The target is a DUF6894 domain-containing protein from Methylobacterium.

Target sequence: MPLFYFHLHALSKLRQDEIGLELDSVEAAYLAAYHSVPGVAAELVREGLDPSQFKYVITNAKDRHLMTLPFSEALGAKVR

Starting nanobody, numbered sequentially along the chain: EVQLVESGGGLVQAGGSLRLSCVASGITSDDFPLAWYRQPPGNERDWVATIVKDFPGYADSVKGRFTVSRDNAKNTLYLQMNSLEPEDTATYYCWDLDNEIWGQGTLVTVSS

Backbone model:
Amino acid sequence: MPLFYFHLHALSKLRQDEIGLELDSVEAAYLAAYHSVPGVAAELVREGLDPSQFKYVITNAKDRHLMTLPFSEALGAKVR
Amino acid sequence: EVQLVESGGGLVQAGGSLRLSCVASGITSDDFPLAWYRQPPGNERDWVATIVKDFPGYADSVKGRFTVSRDNAKNTLYLQMNSLEPEDTATYYCWDLDNEIWGQGTLVTVSS
Repeated sequence: MPLFYFHLHALSKLRQDEIGLELDSVEAAYLAAYHSVPGVAAELVREGLDPSQFKYVITNAKDRHLMTLPFSEALGAKVR
Repeated sequence: EVQLVESGGGLVQAGGSLRLSCVASGITSDDFPLAWYRQPPGNERDWVATIVKDFPGYADSVKGRFTVSRDNAKNTLYLQMNSLEPEDTATYYCWDLDNEIWGQGTLVTVSS
């Protein structure tokens, strides 16, 4: 199965995923990212950060950009 | 043997619009993911947009101006480009994420 990486981006910061996850498809990777957002957002809040400023950038093993998932879209609300 | 053929490129004035098409053939699955990339003159290919099922994703530089969509009955990926800027000048490529196959590209030139 292909390896997908889920890098966490905010404006000037990058939290790189160095482990990855083996999944069947880009759709599976997108859904895995989507389902992880509430938990990661809670961790960001505990760190004093605004989750709405974050997004996942999903890449393959060759660092090819496959898809982006803003936390604001995954949480279903726009932060105002 | 998957083949991707882009079309719809051309010369357009800044502020104008174009619609690109990518026709996929030789595909054995109806749900394969496709993406748009672009290569500005003298630069690397940059990701523009991906659509997975009904979920689109966009690069920050094109969000709000470009819309990616897909017609599975025609095996065709579309990119509607509005409010075009000279910085959008590039060769636009369709890319099959699962098979890692590129189309030949279609040139978009945006004049100021």

All structures and binding outcomes described here come from computation, and none has been measured experimentally.

With T50→Y/G57→S in CDR2 of the nanobody, predicted binding drops sharply, and no reliable complex emerges. In the starting design, T50 hydrogen-bonds to the backbone of target L66 and rests against M67 on the same strand, while G57 only grazes target M67 and T68. Both substitutions add bulk beside this strand, so crowding is plausible, although their effects cannot be separated. The starting design remains the baseline.

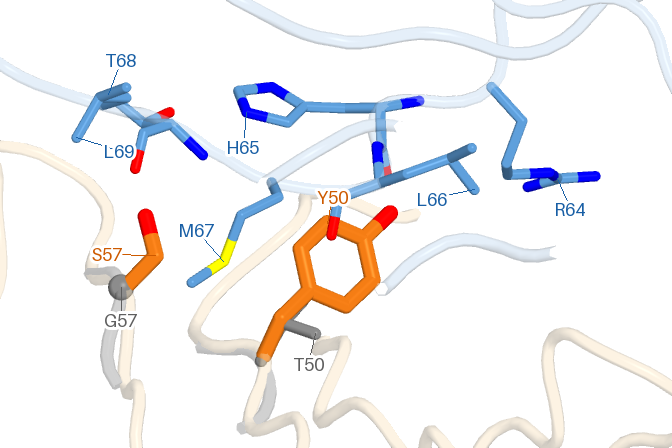
T50→Y/G57→S overlaid on the baseline pose near target L66, M67 and T68, with old side chains in gray, new ones in orange and target residues in blue. Only one of the repeated predictions is pictured each time, with dashes for its possible hydrogen bonds; the text counts only contacts that most of the models share.

T50→W/V52→I appears to leave predicted affinity far lower, again without a dependable pose. Binder V52 normally lies against E27 on a target helix, and isoleucine extends it by a single carbon. Tryptophan is a much greater departure from the threonine that meets the target backbone. This makes position 50 the likelier cause, though the pair does not establish it. Neither substitution is kept.

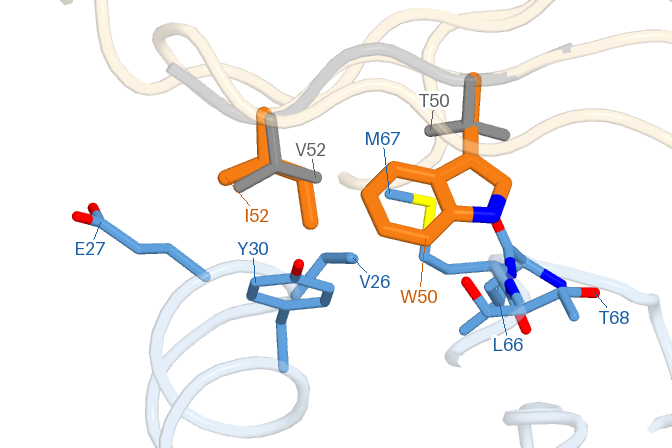
T50→W/V52→I overlaid on the baseline pose, with target E27, Y30, L66 and M67.

The next variant, F55→L/E100→W, is predicted to bind much more weakly than the baseline and cannot be placed on the target with confidence. Binder F55 in CDR2 had contacted target Y30, and E100 in CDR3 had formed a salt bridge with target K62. The variant gives up both an aromatic ring and a complementary charge. Either loss could matter, and the baseline stands.

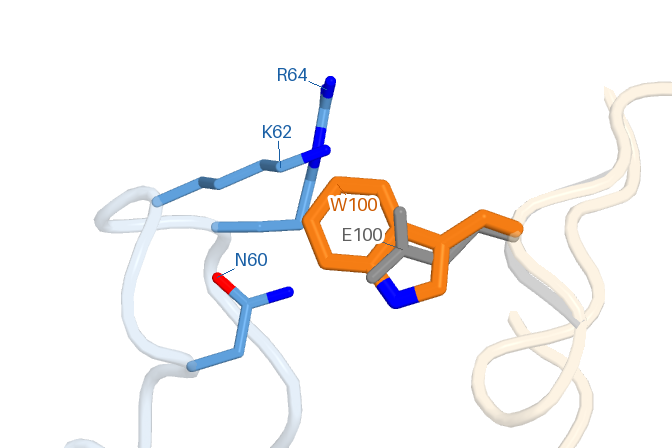
E100→W overlaid on the baseline pose beside target N60, K62 and R64.

Modelled with the target, T50→N/F55→Y is seemingly a far weaker binder, with no trustworthy binding mode. Asparagine can form hydrogen bonds, but its longer, planar amide may not reproduce the geometry of T50 against the backbone of target L66. Tyrosine retains the ring that faces target Y30 and adds a hydroxyl that needs room and a partner. The contribution of each is unresolved, and both are discarded.

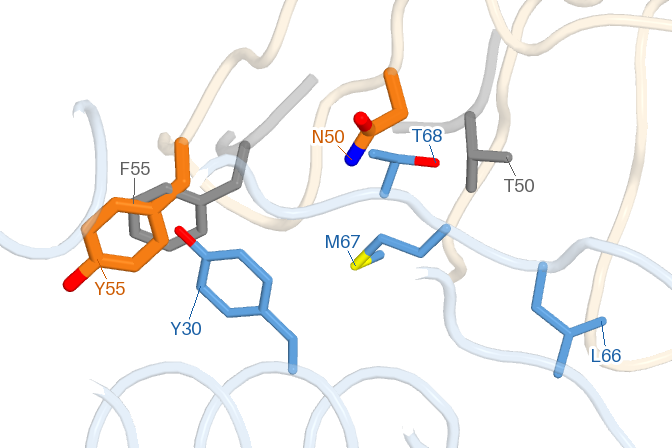
T50→N/F55→Y with target Y30, L66, M67 and T68.

The F55→H variant shows improved predicted binding. Histidine sits against target Y30 just as phenylalanine did, so the contacts do not explain the gain. A smaller, more polar ring may suit this site better than phenylalanine while still offering a flat face to the tyrosine. This variant becomes the baseline.

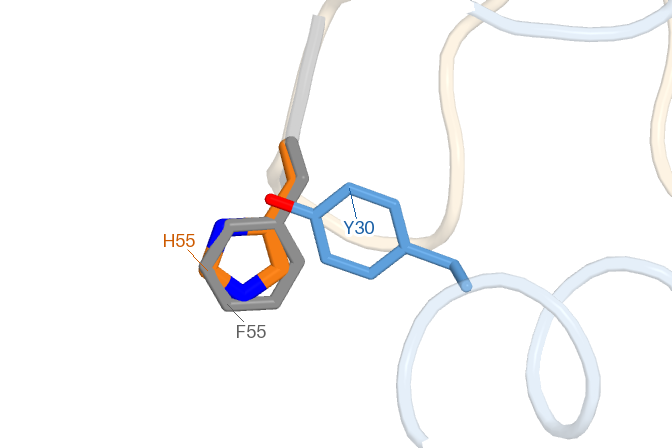
F55→H beside target Y30.

Introducing P33→Y/H55→F/E100→Y greatly weakens predicted affinity and leaves the pose undetermined. The variant restores the less favorable phenylalanine at position 55, but the starting design docked with that residue, so the reversion alone is unlikely to account for the result. Tyrosine replaces the compact CDR1 proline that touches target V26, and also the glutamate that pairs with target K62. Added bulk or lost charge could be responsible. The baseline is unchanged.

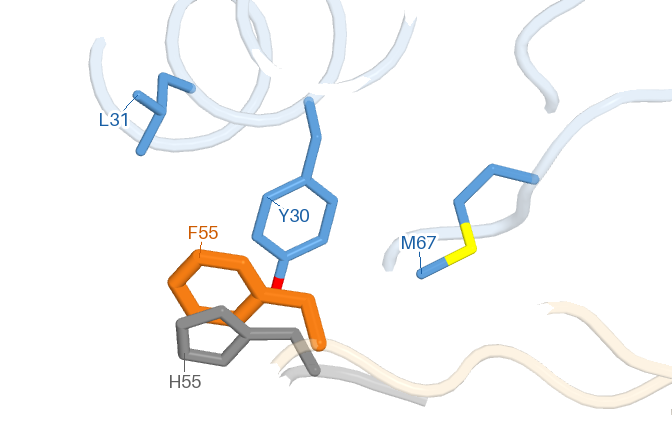
H55→F overlaid on the baseline pose near target Y30, L31 and M67.

Given P33→V/T50→S/P56→R, predicted binding falls, although the complex still forms. Binder V33 keeps the contact with target V26, S50 preserves both the hydrogen bond to the L66 backbone and the contact with M67, and R56 skims M67 as the proline did. Binder V52 even gains target Y30, while H55 gains M67 and a hydrogen bond to the T68 backbone. These contacts do not account for the decline. Removing two prolines may loosen the loops, but that is an inference, and the variant is set aside.

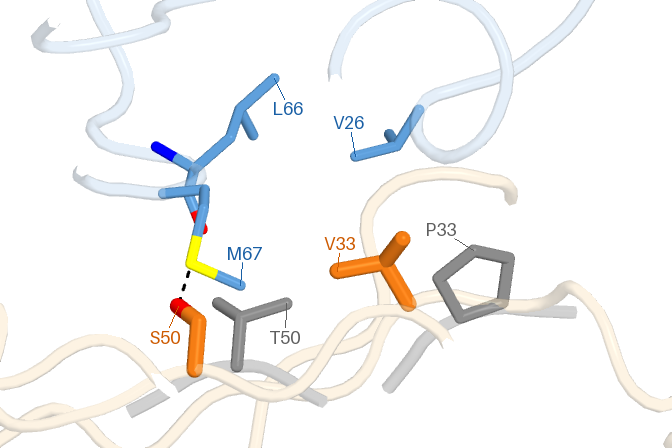
P33→V/T50→S with target V26, L66 and M67.

W95→F, at the base of CDR3, appears to leave predicted affinity much higher. Tryptophan had contacted target R64 and L66, whereas phenylalanine retains only R64. Binder L97 also loses target L66, and V52 picks up target Y30. Because this is a single substitution, the gain belongs to it, even though contacts are shed nearby. The smaller ring probably lets the nanobody settle more comfortably while still supporting the long arginine side chain. F95 enters the baseline.

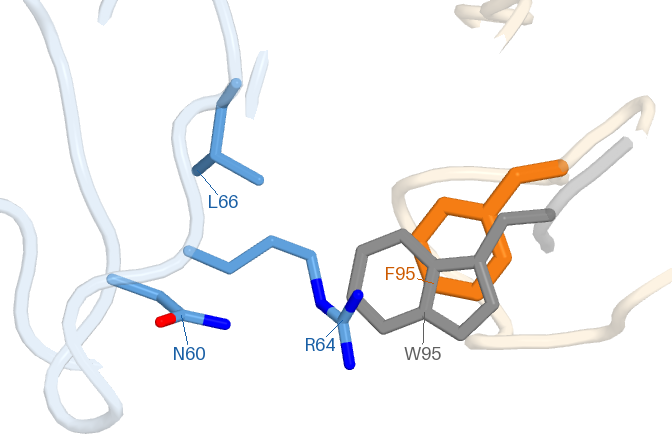
W95→F with target N60, R64 and L66.

The D98→T variant is computed to bind far more weakly than the baseline. In CDR3, D98 lies against target S25 and hydrogen-bonds to the backbone of V26, while threonine makes no persistent contact with the target. The site is where a target loop enters a helix, and backbone NH groups at the start of a helix are good partners for a carboxylate. A neutral, branched threonine presumably cannot fill that role. D98 is retained.

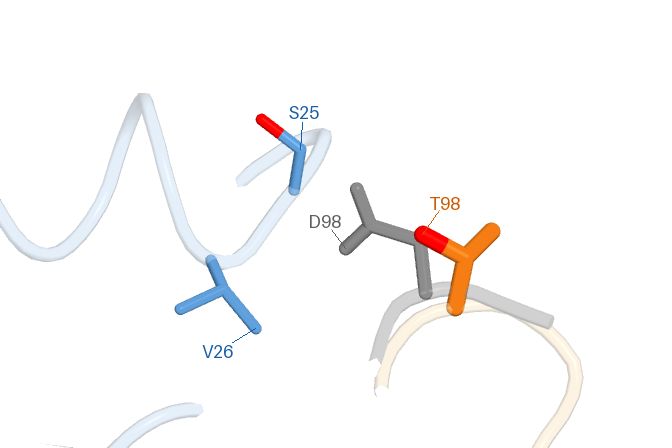
D98→T beside target S25 and V26.

In the model, L97→W/E100→H is a much poorer binder, and its position on the target is uncertain. Binder L97 contacts target V26, where an indole may be too large. In this baseline E100 only brushes target N60, so the loss cannot simply be assigned to a broken salt bridge, although histidine does remove a negative charge near the basic target loop. Neither substitution is carried forward.

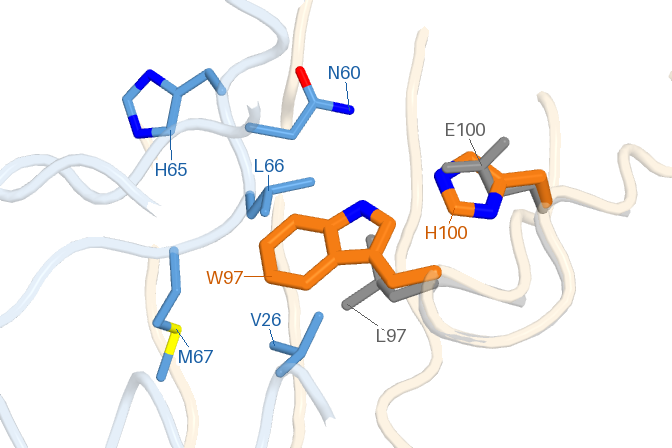
L97→W/E100→H overlaid on the baseline pose near target V26, N60 and L66.

The V52→S/P56→V variant shows strongly reduced predicted binding and yields no credible complex. Binder V52 had been resting on target E27 and Y30, and serine offers much less nonpolar surface to that helix. P56 has only marginal contact with target M67 and E73, but it may help hold CDR2 in shape. Lost packing and a looser loop are both possible causes, and the baseline stays as it is.

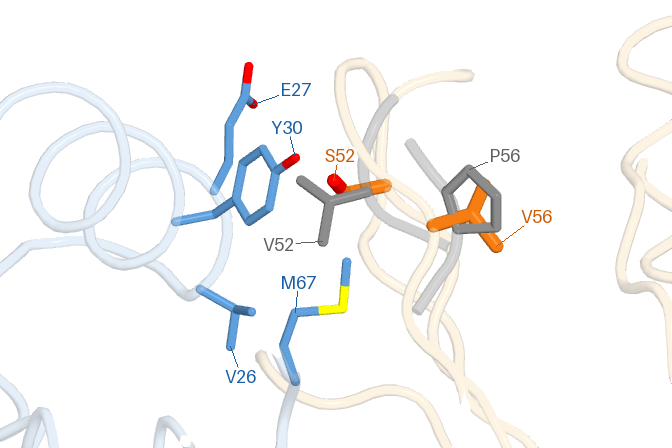
V52→S/P56→V overlaid on the baseline pose with target V26, E27, Y30 and M67.

Combining V52→I/D54→R/L97→I improves predicted affinity. Binder I52 keeps target E27 and Y30 and extends to V26 and M67, spanning the helix and the strand. I97 holds target V26 and recovers L66. Position 54 has no lasting target contact as either aspartate or arginine. Fuller hydrophobic packing is a reasonable explanation, though no substitution can be credited individually. The tolerance of I52 here also points toward W50 as the problem in the earlier pairing. All three substitutions join the baseline.

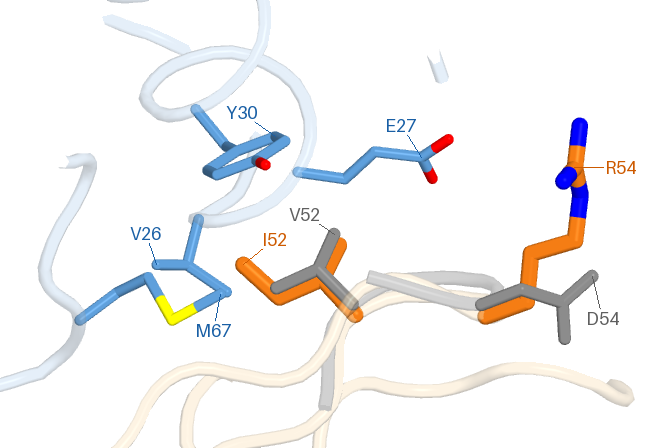
V52→I/D54→R with target V26, E27, Y30 and M67.

With F32→I/G57→F, predicted binding rises. Glycine 57 barely reached the target strand, whereas F57 lies against both target Y30 and M67. Binder I52 gives up M67 and H55 gives up Y30, which suggests that the new ring takes over part of their packing. Framework residue K63 also regains a salt bridge with target E73 that was present in the starting design. CDR1 position 32 has no stable target contact before or after, so F57 is the more evident contributor, although it is not tested alone. Its fit also argues against a simple lack of room at position 57 in the first variant. Both substitutions are adopted.

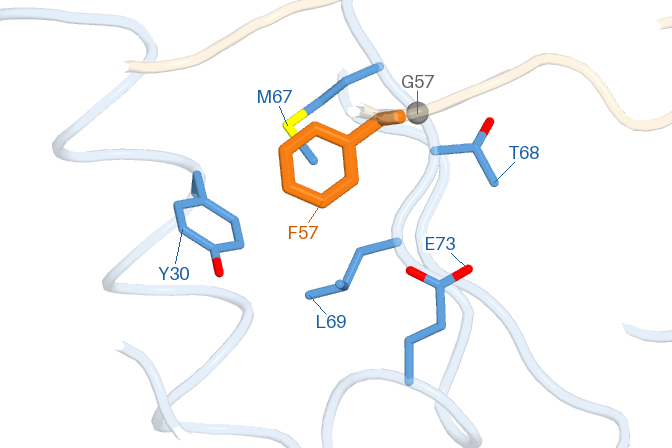
G57→F with target Y30, M67, T68 and E73.

R54→K seems to leave predicted affinity about where it was. In the current baseline, binder R54 hydrogen-bonds to the backbone of R80, the last residue of the target sequence, and lysine makes no consistent contact. That bond therefore appears to contribute little, as might be expected at a flexible chain end. Both residues are positive, so the variant does not test the importance of charge. R54 stays in the baseline.

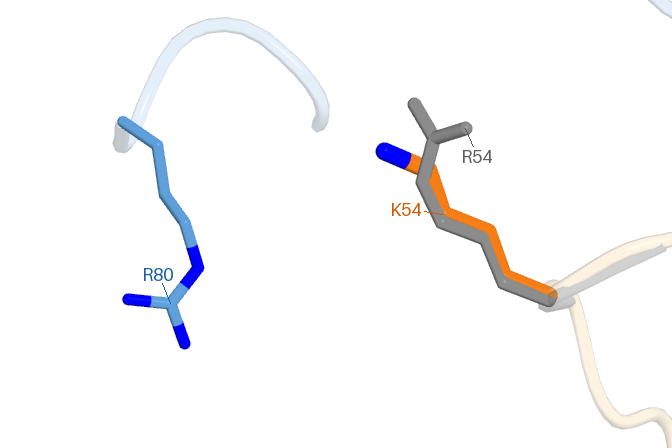
R54→K near target R80.

The I52→N/K53→R/E100→W variant is predicted to bind much more weakly than the baseline, and no convincing pose is found. Asparagine puts a polar amide where I52 packs against target V26, E27 and Y30. Arginine keeps the charge of K53, which contacts target E27 and forms a salt bridge with it, but changes its shape. Tryptophan removes the salt bridge between E100 and target K62. The substitutions at 52 and 100 resemble those in earlier weakened variants, but the loss cannot be apportioned. None is kept.

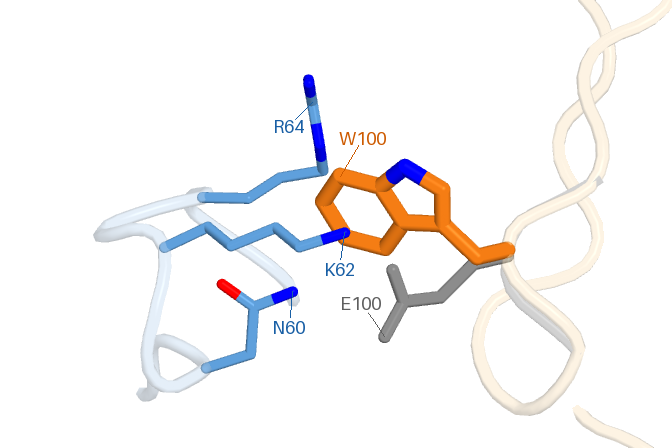
E100→W overlaid on the baseline pose, facing target N60, K62 and R64.

As modelled, R54→G/F57→Q/E100→D is a considerably weaker binder, though it still docks. Binder Q57 keeps target M67 but loses Y30, G54 drops the hydrogen bond to target R80, and the salt bridge between binder K63 and target E73 disappears. In return, I52 regains target M67, and D100 pairs with both target K62 and R64. Since the R80 bond was dispensable in the lysine variant, losing the ring at 57 is a plausible cause, although glycine may also unsettle CDR2. The added salt bridge does not rescue the variant, and the baseline holds.

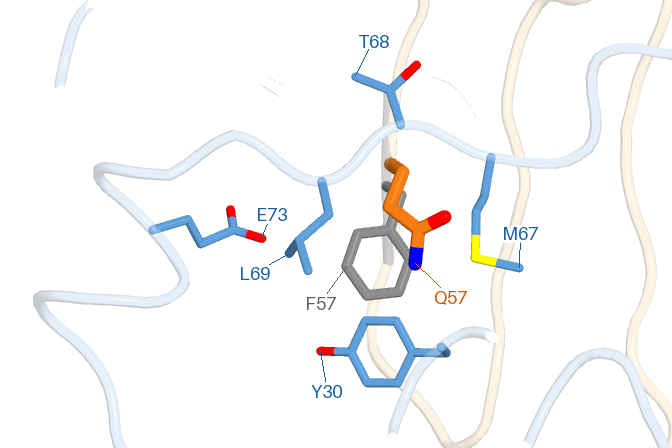
F57→Q with target Y30, M67, T68 and E73.

The T50→V/F95→Y/I97→L variant shows greatly reduced predicted binding, with no well-defined complex. Valine matches the shape of T50 but lacks a hydroxyl to offer the backbone of target L66. Tyrosine adds a hydroxyl to the ring beside target R64, at a position where a smaller side chain had helped. Leucine replaces the isoleucine touching target V26 and L66, but earlier baselines accommodated it. Positions 50 and 95 are thus the stronger suspects, and the variant is not adopted.

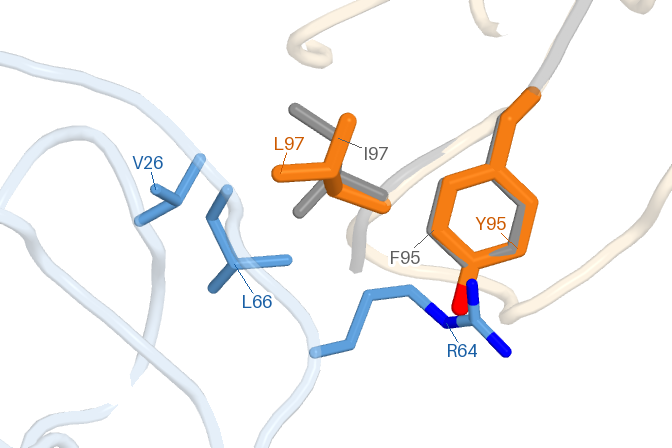
F95→Y/I97→L overlaid on the baseline pose with target V26, R64 and L66.

The best design overall is the baseline reached with F32→I/G57→F. It carries F32→I/V52→I/D54→R/F55→H/G57→F/W95→F/L97→I, has a confidently modelled interface, and is predicted to bind far more strongly than the starting nanobody.

Final sequence: EVQLVESGGGLVQAGGSLRLSCVASGITSDDIPLAWYRQPPGNERDWVATIIKRHPFYADSVKGRFTVSRDNAKNTLYLQMNSLEPEDTATYYCFDIDNEIWGQGTLVTVSS

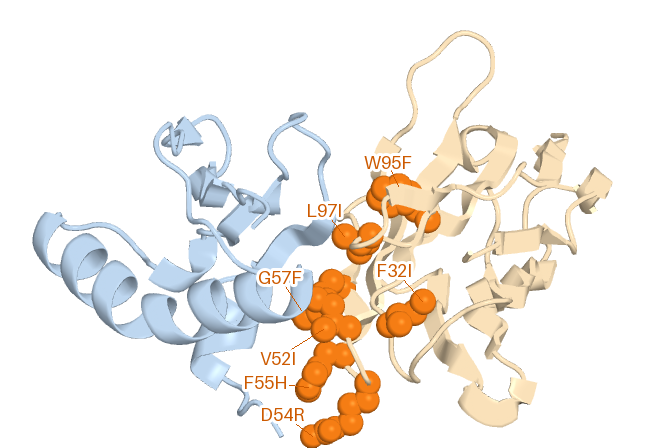
The whole final complex, with the target in pale blue, the nanobody in pale orange and side chains that differ from the start as orange spheres.

The predictions favor a binder that covers both the target helix bearing V26, E27 and Y30 and the strand running from L66 to T68. Nonpolar side chains of moderate size suit this surface: binder P33 against V26, I52 against the helix, I97 between V26 and L66, and F57 between Y30 and M67. Phenylalanine is preferred to tryptophan at binder position 95, beside target R64. Histidine is preferred to phenylalanine at 55, a comparison made before F57 was introduced. Framework residues Y37, W47 and W102 line target R64 through T68 and were never varied.

Among polar contacts, the clearest preference is for binder D98 at the backbone of target V26. A small hydroxyl-bearing residue also seems favored at 50, facing the L66 backbone, since only threonine and serine appear in well-defined complexes. Salt bridges join binder K53, D60, K63 and E100 to target E27, K55, E73 and K62, respectively, though their individual value is untested. Position 54 accepts lysine or arginine about equally.

The predictions argue against threonine at binder position 98. More tentatively, because these substitutions were only made in combination, they disfavor aromatic residues at 33, 50, 97 and 100, polar residues at 52 and 57, and replacement of P56. Extra contacts alone do not ensure stronger predicted binding to this target, and the fit of each side chain appears to matter more.